# Side-chain replacements in a minibinder against an NAD(P)-binding domain-containing protein

The target is an NAD(P)-binding domain-containing protein from Actinomycetes.

Target sequence: MRILLIGASGMIGSRVAAETRDRGHEVTGATRSGADGTEKADASDTAAIAALAAGKDAVVFSISAGRDGTPAEGPLLAAGRAVLDAMRQAGVRRLFVVGGAGSLEVAPSVRLIDTPEFPEIYKNEALAQCALLDVIRAEAEDLDWTYISPAAEIQPGERTGTYRRGVGRLVTDAEGRSEISAEDFAIGLVDELEKGAAADRHITFAH

Starting minibinder sequence: MELEELYKEVKEFRRKYGERFEKLAEEYAENSFYAVLIELVRSKNMEEFREALSKLPGDPEKRYRKVRYYLKLLARYLRR

This is the structural model for those sequences.
Amino acid sequence: MRILLIGASGMIGSRVAAETRDRGHEVTGATRSGADGTEKADASDTAAIAALAAGKDAVVFSISAGRDGTPAEGPLLAAGRAVLDAMRQAGVRRLFVVGGAGSLEVAPSVRLIDTPEFPEIYKNEALAQCALLDVIRAEAEDLDWTYISPAAEIQPGERTGTYRRGVGRLVTDAEGRSEISAEDFAIGLVDELEKGAAADRHITFAH
Amino acid sequence: MELEELYKEVKEFRRKYGERFEKLAEEYAENSFYAVLIELVRSKNMEEFREALSKLPGDPEKRYRKVRYYLKLLARYLRR
């Protein structure tokens, strides 16, 4: 497959690029700087992204918000909308969005971000990711999109090949922890990419 | 004191919502906190209740607060 990966230099994006290439797919990475063999493109530049998306089989959107000086909600939503428009211009329908865990349900109509124990330090980033999911649900009905939340905790770790898949709801181990390595998260994403059109719109992976 | 009060709260929840709760909890099977909530709701006495509650992480005050929070949320949903 031929994949456009937006955010290819981030923690998750770089592991997605590596896993995708290791499986024999072609990855065009796009970053704002154009460093490390990526194409230079601002994700909010519809025309630039459309040119990169032309002839691709799928787009992966993996832009982080907030933790390392990346954009907050406004810029994230602008980038998301620009990518949707670019995909329409290029005739590409398959979209994978790397989202946040805050939107995962812990009870009916209650998200992880809504719980009193959700860390304040992560709230602005998590709210931006929740807003992106809302935008995609409302504005991307013409596209074949999947929004993939990480587990509550995700960090670089070991590539084990073992993960659990959930639909819209927080997944925990027997100890009550919700975590995954960025490497196994990338495996889960590429597994979904290879399966073709999936019925589930909001999914999650955890160990 | 707090433990006895929580036990009474869970028993009232069971009386009002027990069957509907257990059916709902199947939808959250991959979240282990619901397995503990089922044990708490099903407990027959204080000893079973204390044992189930000890399976939650954190100190006793955090456990009580989390259980109360979820009981309140679930009751609101289940009473519709």

All structures and outcomes described here are computed predictions, and no binding has been measured.

## Y28W and Y70M

The pairing of Y28W with Y70M probably brings a large loss in affinity relative to the starting design, which serves as the first baseline. In that design, binder Tyr28 in helix 1 hydrogen-bonds to target Glu105 and the Ala107 backbone, and lies against target Val106, Ala107, Pro108 and Arg169. Binder Tyr70 in helix 4 also meets target Val106. Tryptophan is bulkier and lacks the hydroxyl, while methionine exchanges a ring for a flexible chain. The mutant cannot be placed reliably on the target, and either replacement could be responsible. Neither is kept.

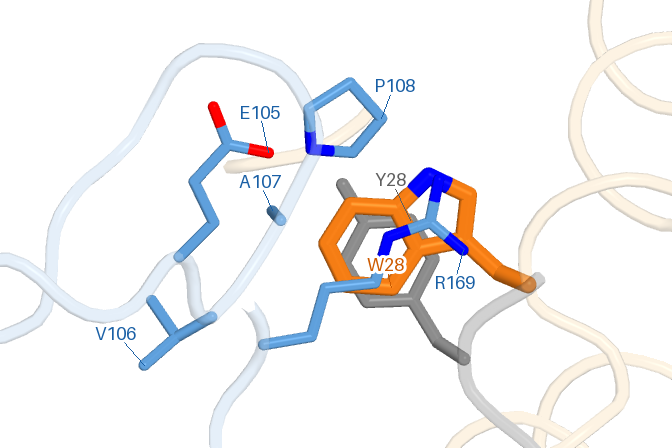
Binder replacement Y28W is shown with the old side chain in gray, the new one in orange, and target Glu105, Val106, Ala107, Pro108 and Arg169 in blue. The close-ups each come from a single predicted structure, whose polar contacts are dashed; the text counts only contacts that most of the models share.

## Y28F and L73M

Y28F with L73M is likely a major setback. Phenylalanine preserves the ring of binder Tyr28 but cannot make its side-chain hydrogen bonds. In helix 4, methionine replaces the branched binder Leu73, which rests on target Val110. Although both replacements are conservative, no dependable complex emerges, and their effects cannot be separated. The baseline stands.

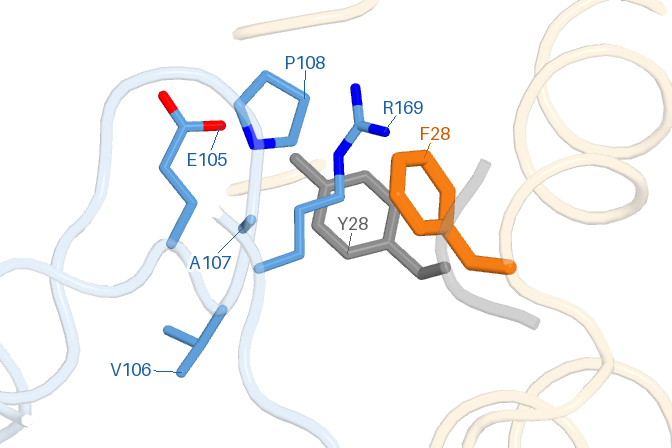
Y28F is superimposed on the baseline pose beside target Glu105 to Pro108 and Arg169.

## Y28W

In the Y28W mutant, predicted recognition of the target is poorer. The indole still lies against target Val106, Ala107, Pro108 and Arg169 and also touches Glu105, but the hydrogen bonds to Glu105 and Ala107 disappear.

Nearby contacts shift too. Binder Glu30 loses its salt bridge to target Arg164 and its contact with Val171, while binder Asn31 gains a hydrogen bond to target Thr172. Binder Ser32 trades a bond to that threonine's side chain for one to its backbone and comes against target Asp173. A larger ring apparently does not compensate for the tyrosine hydroxyl, and Tyr28 is retained.

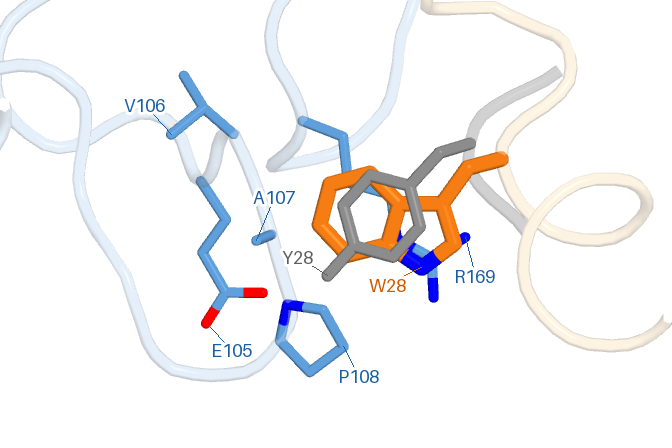
Y28W is shown among target Glu105, Val106, Ala107, Pro108 and Arg169.

## S32P and Y69F

The computed binding verdict on S32P with Y69F is a severe decline. Binder Ser32 in helix 2 hydrogen-bonds to target Thr172 through both backbone and side chain, and also to the backbones of Asp173 and Gly176. Proline has neither an amide hydrogen nor a hydroxyl to offer this loop. Phenylalanine, meanwhile, removes the group through which binder Tyr69 in helix 4 bonds to the target Asp114 backbone. The mutant has no well-defined placement and is discarded.

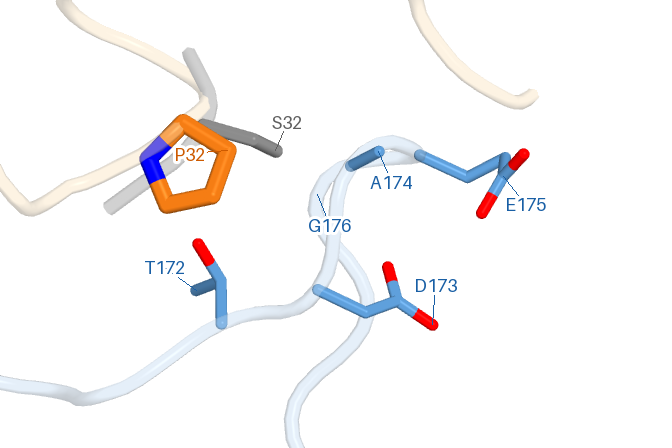
S32P is shown beside the target segment from Thr172 to Gly176.

## L24I

L24I probably costs a great deal of affinity. Binder Leu24 in helix 1 leans on target Pro108, whereas the mutant yields no trustworthy arrangement. Isoleucine branches closer to the backbone, which may alter that fit or suit the helix less well, although so modest a contact hardly explains the size of the effect. Leucine stays.

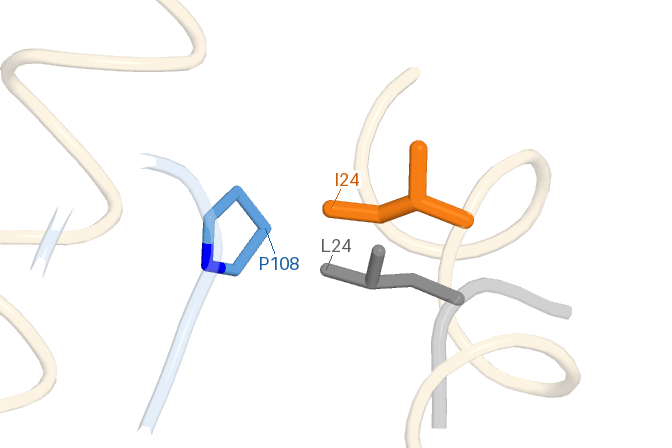
L24I is shown next to target Pro108.

## E30M and L73G

E30M with L73G is likely a large step backward. Binder Glu30, in a loop, forms a salt bridge with target Arg164, touches Val171 and shares a backbone hydrogen bond with Thr172. Methionine cannot supply the charge. Glycine at binder position 73 removes the side chain that meets target Val110 and may loosen helix 4. Either could account for the uncertain complex, and the baseline is unchanged.

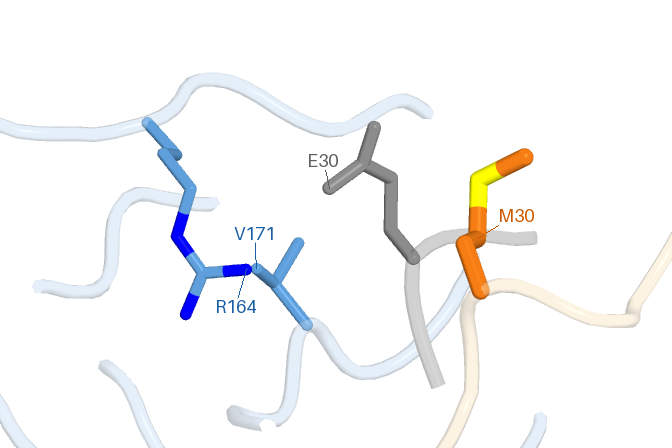
E30M is shown with target Arg164 and Val171.

## N31H and Y77F

With N31H and Y77F, modelled recognition of the target is far poorer. The binder loop residue Asn31 only grazes target Val106, Leu170 and Thr172, while binder Tyr77 in helix 4 sits against target Pro108. Histidine adds bulk to the loop, and phenylalanine drops a hydroxyl with no evident target partner. These contacts do not explain why the mutant lacks a reliable placement. Both replacements are dropped.

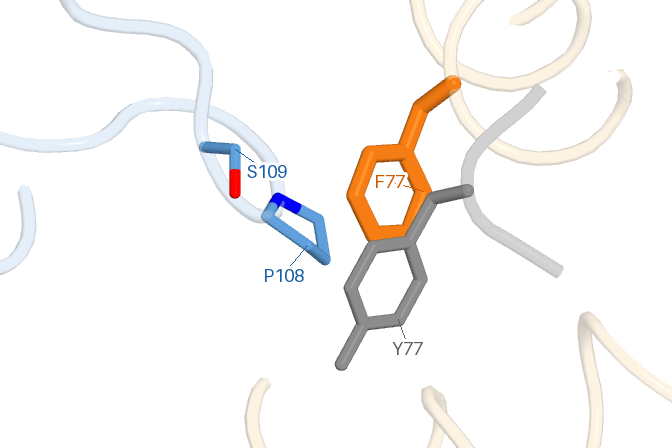
Y77F is shown with target Pro108 and Ser109.

## V10A and Y69F

The verdict on V10A with Y69F is improved predicted binding. Binder position 10, in helix 1, has no persistent contact with the target as either valine or alanine. Binder Phe69 keeps the tyrosine's contacts with target Thr115 and Pro116 but gives up the hydrogen bond to the Asp114 backbone. Elsewhere, binder Tyr34 loses its packing against target Val106.

The hydroxyl at position 69 therefore seems dispensable, which casts suspicion on proline in the earlier S32P and Y69F mutant. The contacts do not explain the gain, and neither replacement can claim it alone. Both enter the new baseline.

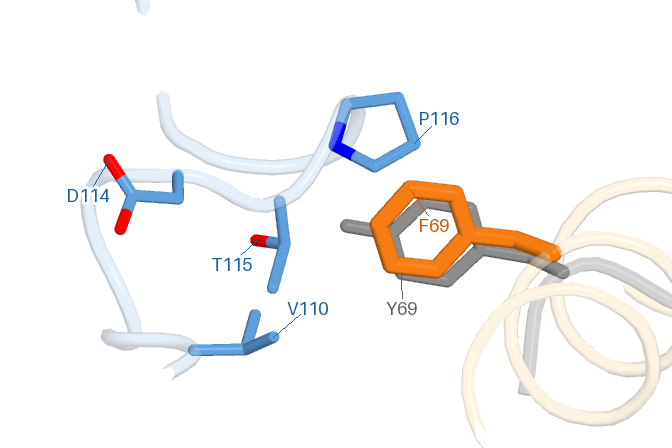
Y69F is shown with target Val110, Asp114, Thr115 and Pro116.

## Y28I and Y70W

Against the new baseline, Y28I with Y70W probably means a steep loss in affinity. Binder Tyr28 no longer bonds to the target Ala107 backbone in this baseline, but retains its Glu105 hydrogen bond and broad packing. Isoleucine offers neither a hydroxyl nor a flat ring, and tryptophan at binder position 70 could crowd target Val106. With no credible complex to distinguish these possibilities, both remain conjecture. The pair is not carried forward.

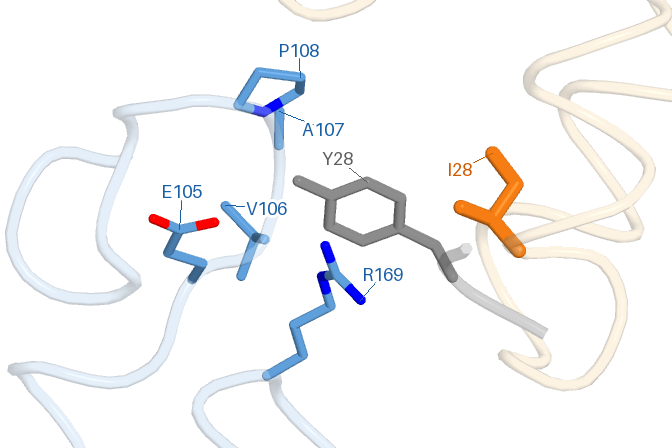
Y28I is overlaid on the baseline pose with target Glu105 to Pro108 and Arg169.

## N31S and S32E

N31S with S32E is likely a serious setback. Serine shortens the lightly engaged binder Asn31. Glutamate puts a long, charged side chain where binder Ser32 fits closely against the target loop from Thr172 to Gly176. That loop includes the acidic Asp173 and Glu175, so crowding and repulsion are both plausible, though S32E is not tested alone. The mutant's position is unresolved, and the baseline holds.

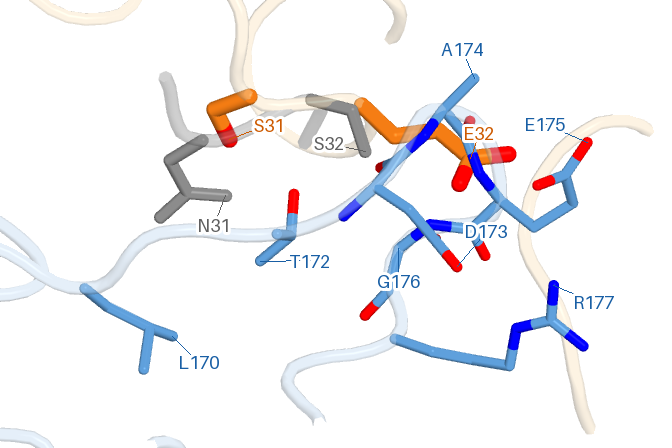
S32E and N31S are superimposed on the baseline pose beside target Leu170 and Thr172 to Arg177.

## E30I and Y34T

In the E30I and Y34T mutant, recognition is expected to be much weaker. Isoleucine removes the binder carboxylate that pairs with target Arg164. Threonine is probably too short to reach the target Val106 backbone, to which binder Tyr34 hydrogen-bonds from helix 2. Polar links to separate parts of the target are thus at risk together, and no convincing complex is found. Neither replacement is adopted.

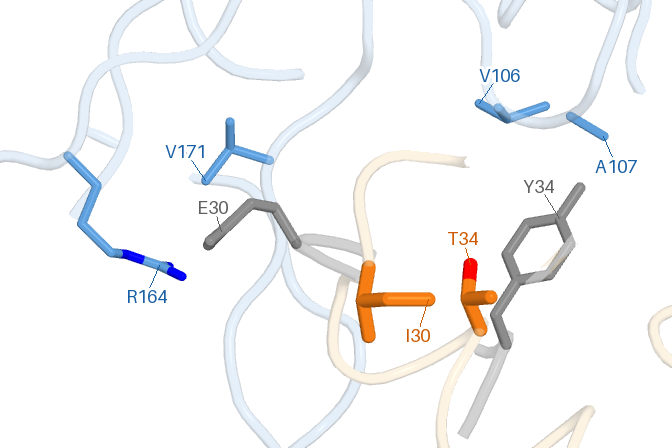
E30I and Y34T are shown with target Val106, Ala107, Arg164 and Val171.

## Y28L and Y77F

For Y28L with Y77F, the computed verdict is greatly worsened binding. Leucine cannot reproduce the hydrogen bond from binder Tyr28 to target Glu105, whereas phenylalanine at binder position 77 could in principle still cover target Pro108. However, Y77F also appears in an earlier unfavorable pair, so it cannot be cleared. The mutant has no settled orientation, and both tyrosines remain.

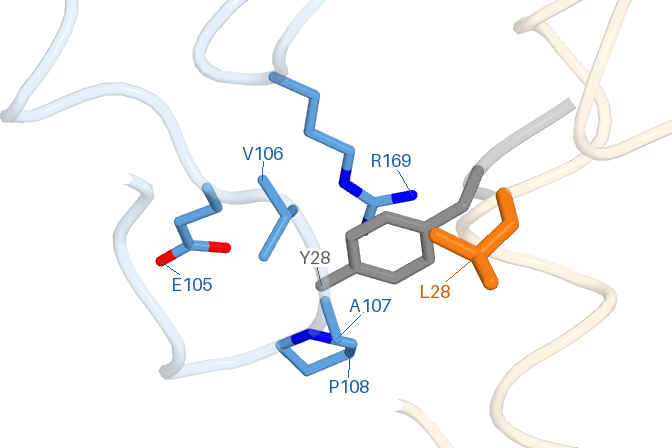
Y28L is shown among target Glu105 to Pro108 and Arg169.

## Y28W on the V10A and Y69F baseline

Y28W here probably causes a large loss in affinity. Tryptophan again removes the hydroxyl that bonds to target Glu105, but this time the binder cannot be positioned with confidence. The direction agrees with the same replacement in the starting design, although the contacts do not explain the greater severity. The baseline is kept.

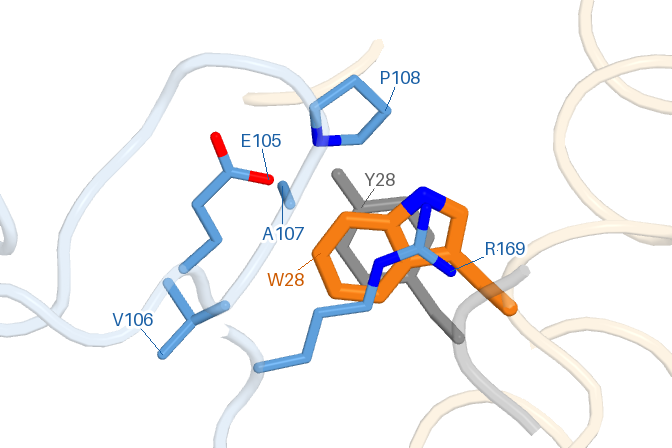
Y28W is shown beside target Glu105, Val106, Ala107, Pro108 and Arg169.

## Y28M

Y28M is likely a substantial setback. Methionine is hydrophobic and adaptable, but it lacks both the donor for target Glu105 and the rigid face that binder Tyr28 presents to target Val106 through Pro108 and Arg169. No reliable complex results. This isolated replacement suggests that hydrophobicity alone is insufficient here, and it is rejected.

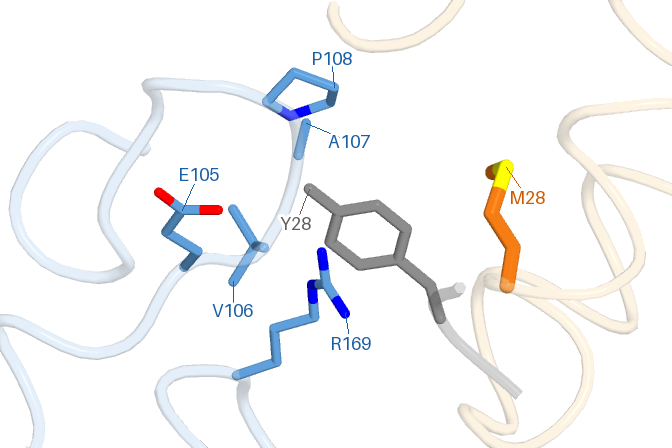
Y28M is overlaid on the baseline pose with target Glu105 to Pro108 and Arg169.

## L73I

In the L73I mutant, predicted recognition of the target is better. Binder Leu73 contacts target Val110, and isoleucine keeps that contact while also reaching target Ala107. One helical turn away, binder Phe69 now meets Val110 as well. Moving the branch toward the backbone appears to fit this nonpolar patch more closely without adding volume. The same exchange is unfavorable at binder position 24, so its value evidently depends on the surroundings. L73I joins the baseline.

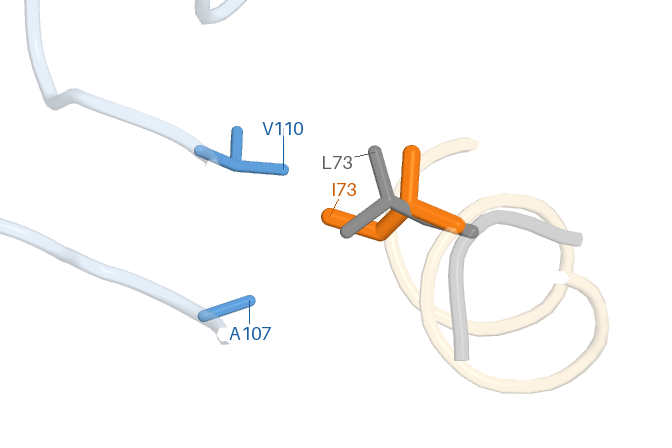
L73I is shown with target Ala107 and Val110.

## N31Y and F69Q

The modelled binding verdict on N31Y with F69Q is a sharp deterioration. Tyrosine introduces a large ring where binder Asn31 merely brushes the target. Glutamine substitutes a polar amide for the binder Phe69 ring, which lies across target Val110, Thr115 and Pro116. Crowding of the loop, lost nonpolar contact or both may underlie the poorly defined complex. The baseline does not change.

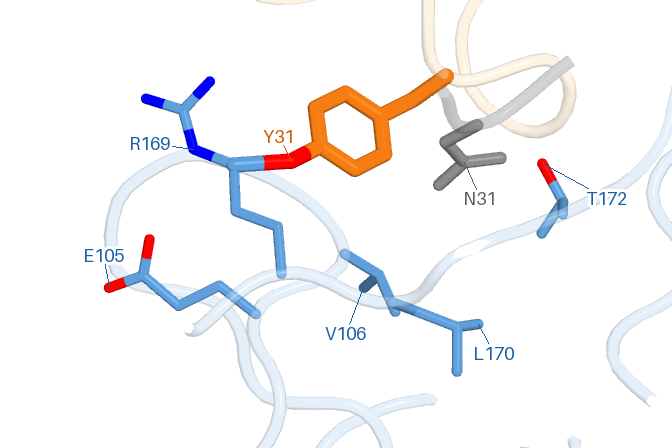
N31Y is shown with target Glu105, Val106, Arg169, Leu170 and Thr172.

## Y28L and L74E

Y28L with L74E probably lowers affinity drastically. Leucine again forfeits the ring of binder Tyr28 and its bond to target Glu105. In helix 4, glutamate places a charge where binder Leu74 skims the nonpolar target residues Ala107 and Pro108. The mutant cannot be placed dependably, the share of each replacement is unknown, and neither is kept.

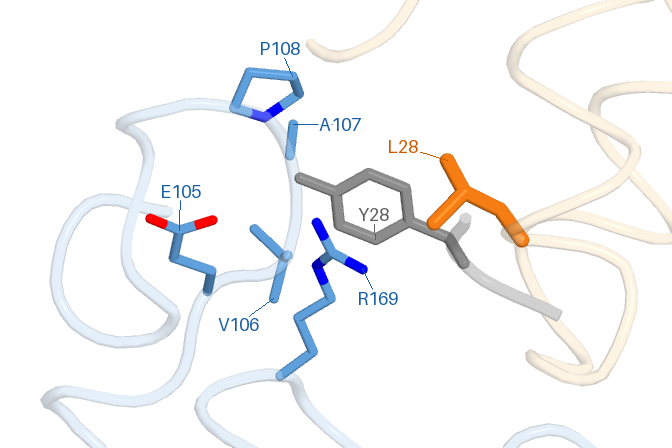
Y28L is superimposed on the baseline pose beside target Glu105 to Pro108 and Arg169.

## V10A, Y69F and L73I together

The best design overall carries V10A, Y69F and L73I. It is predicted to be far better than the starting design, with a confidently modelled interface.

Final sequence: MELEELYKEAKEFRRKYGERFEKLAEEYAENSFYAVLIELVRSKNMEEFREALSKLPGDPEKRYRKVRFYLKILARYLRR

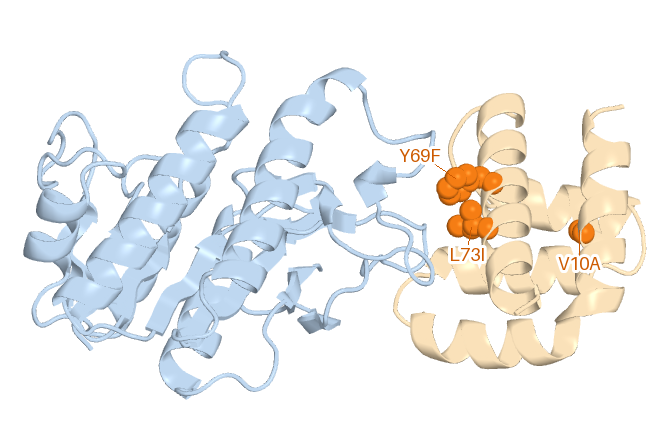
The whole final complex is shown with the target in pale blue, the binder in pale orange, and the side chains of binder Ala10, Phe69 and Ile73 as orange spheres.

The predictions favor a binder that engages the target from Glu105 to Glu117 and from Arg164 to Gly176. Binder Tyr28 spans these stretches, bonding to Glu105 while lying against Val106 through Pro108 and Arg169. Its combination of ring and hydroxyl is the best-supported preference, since tryptophan and methionine each fare worse alone, as do all pairs that replace it.

The first stretch mainly favors well-fitted nonpolar and aromatic side chains. Binder Leu24 and Tyr77 cover target Pro108, binder Tyr34 and Tyr70 meet target Val106, binder Ile73 fits target Ala107 and Val110, and binder Phe69 covers target Val110, Thr115 and Pro116. Tyr34 also bonds to the Val106 backbone, and binder Arg65 forms a salt bridge with target Glu117 in the final complex.

The second stretch favors polar partners: acidic binder Glu27 and Glu30 opposite target Arg169 and Arg164, and the small binder Ser32 bonding into the target loop at Thr172. These preferences are less certain, because Glu27 is never varied and the others change only in pairs.

The predictions argue against replacing binder Tyr28 or putting isoleucine at position 24. More tentatively, they disfavor removing the charge at 30, enlarging 31, placing proline or glutamate at 32, and giving up the nonpolar side chains at 69 and 73.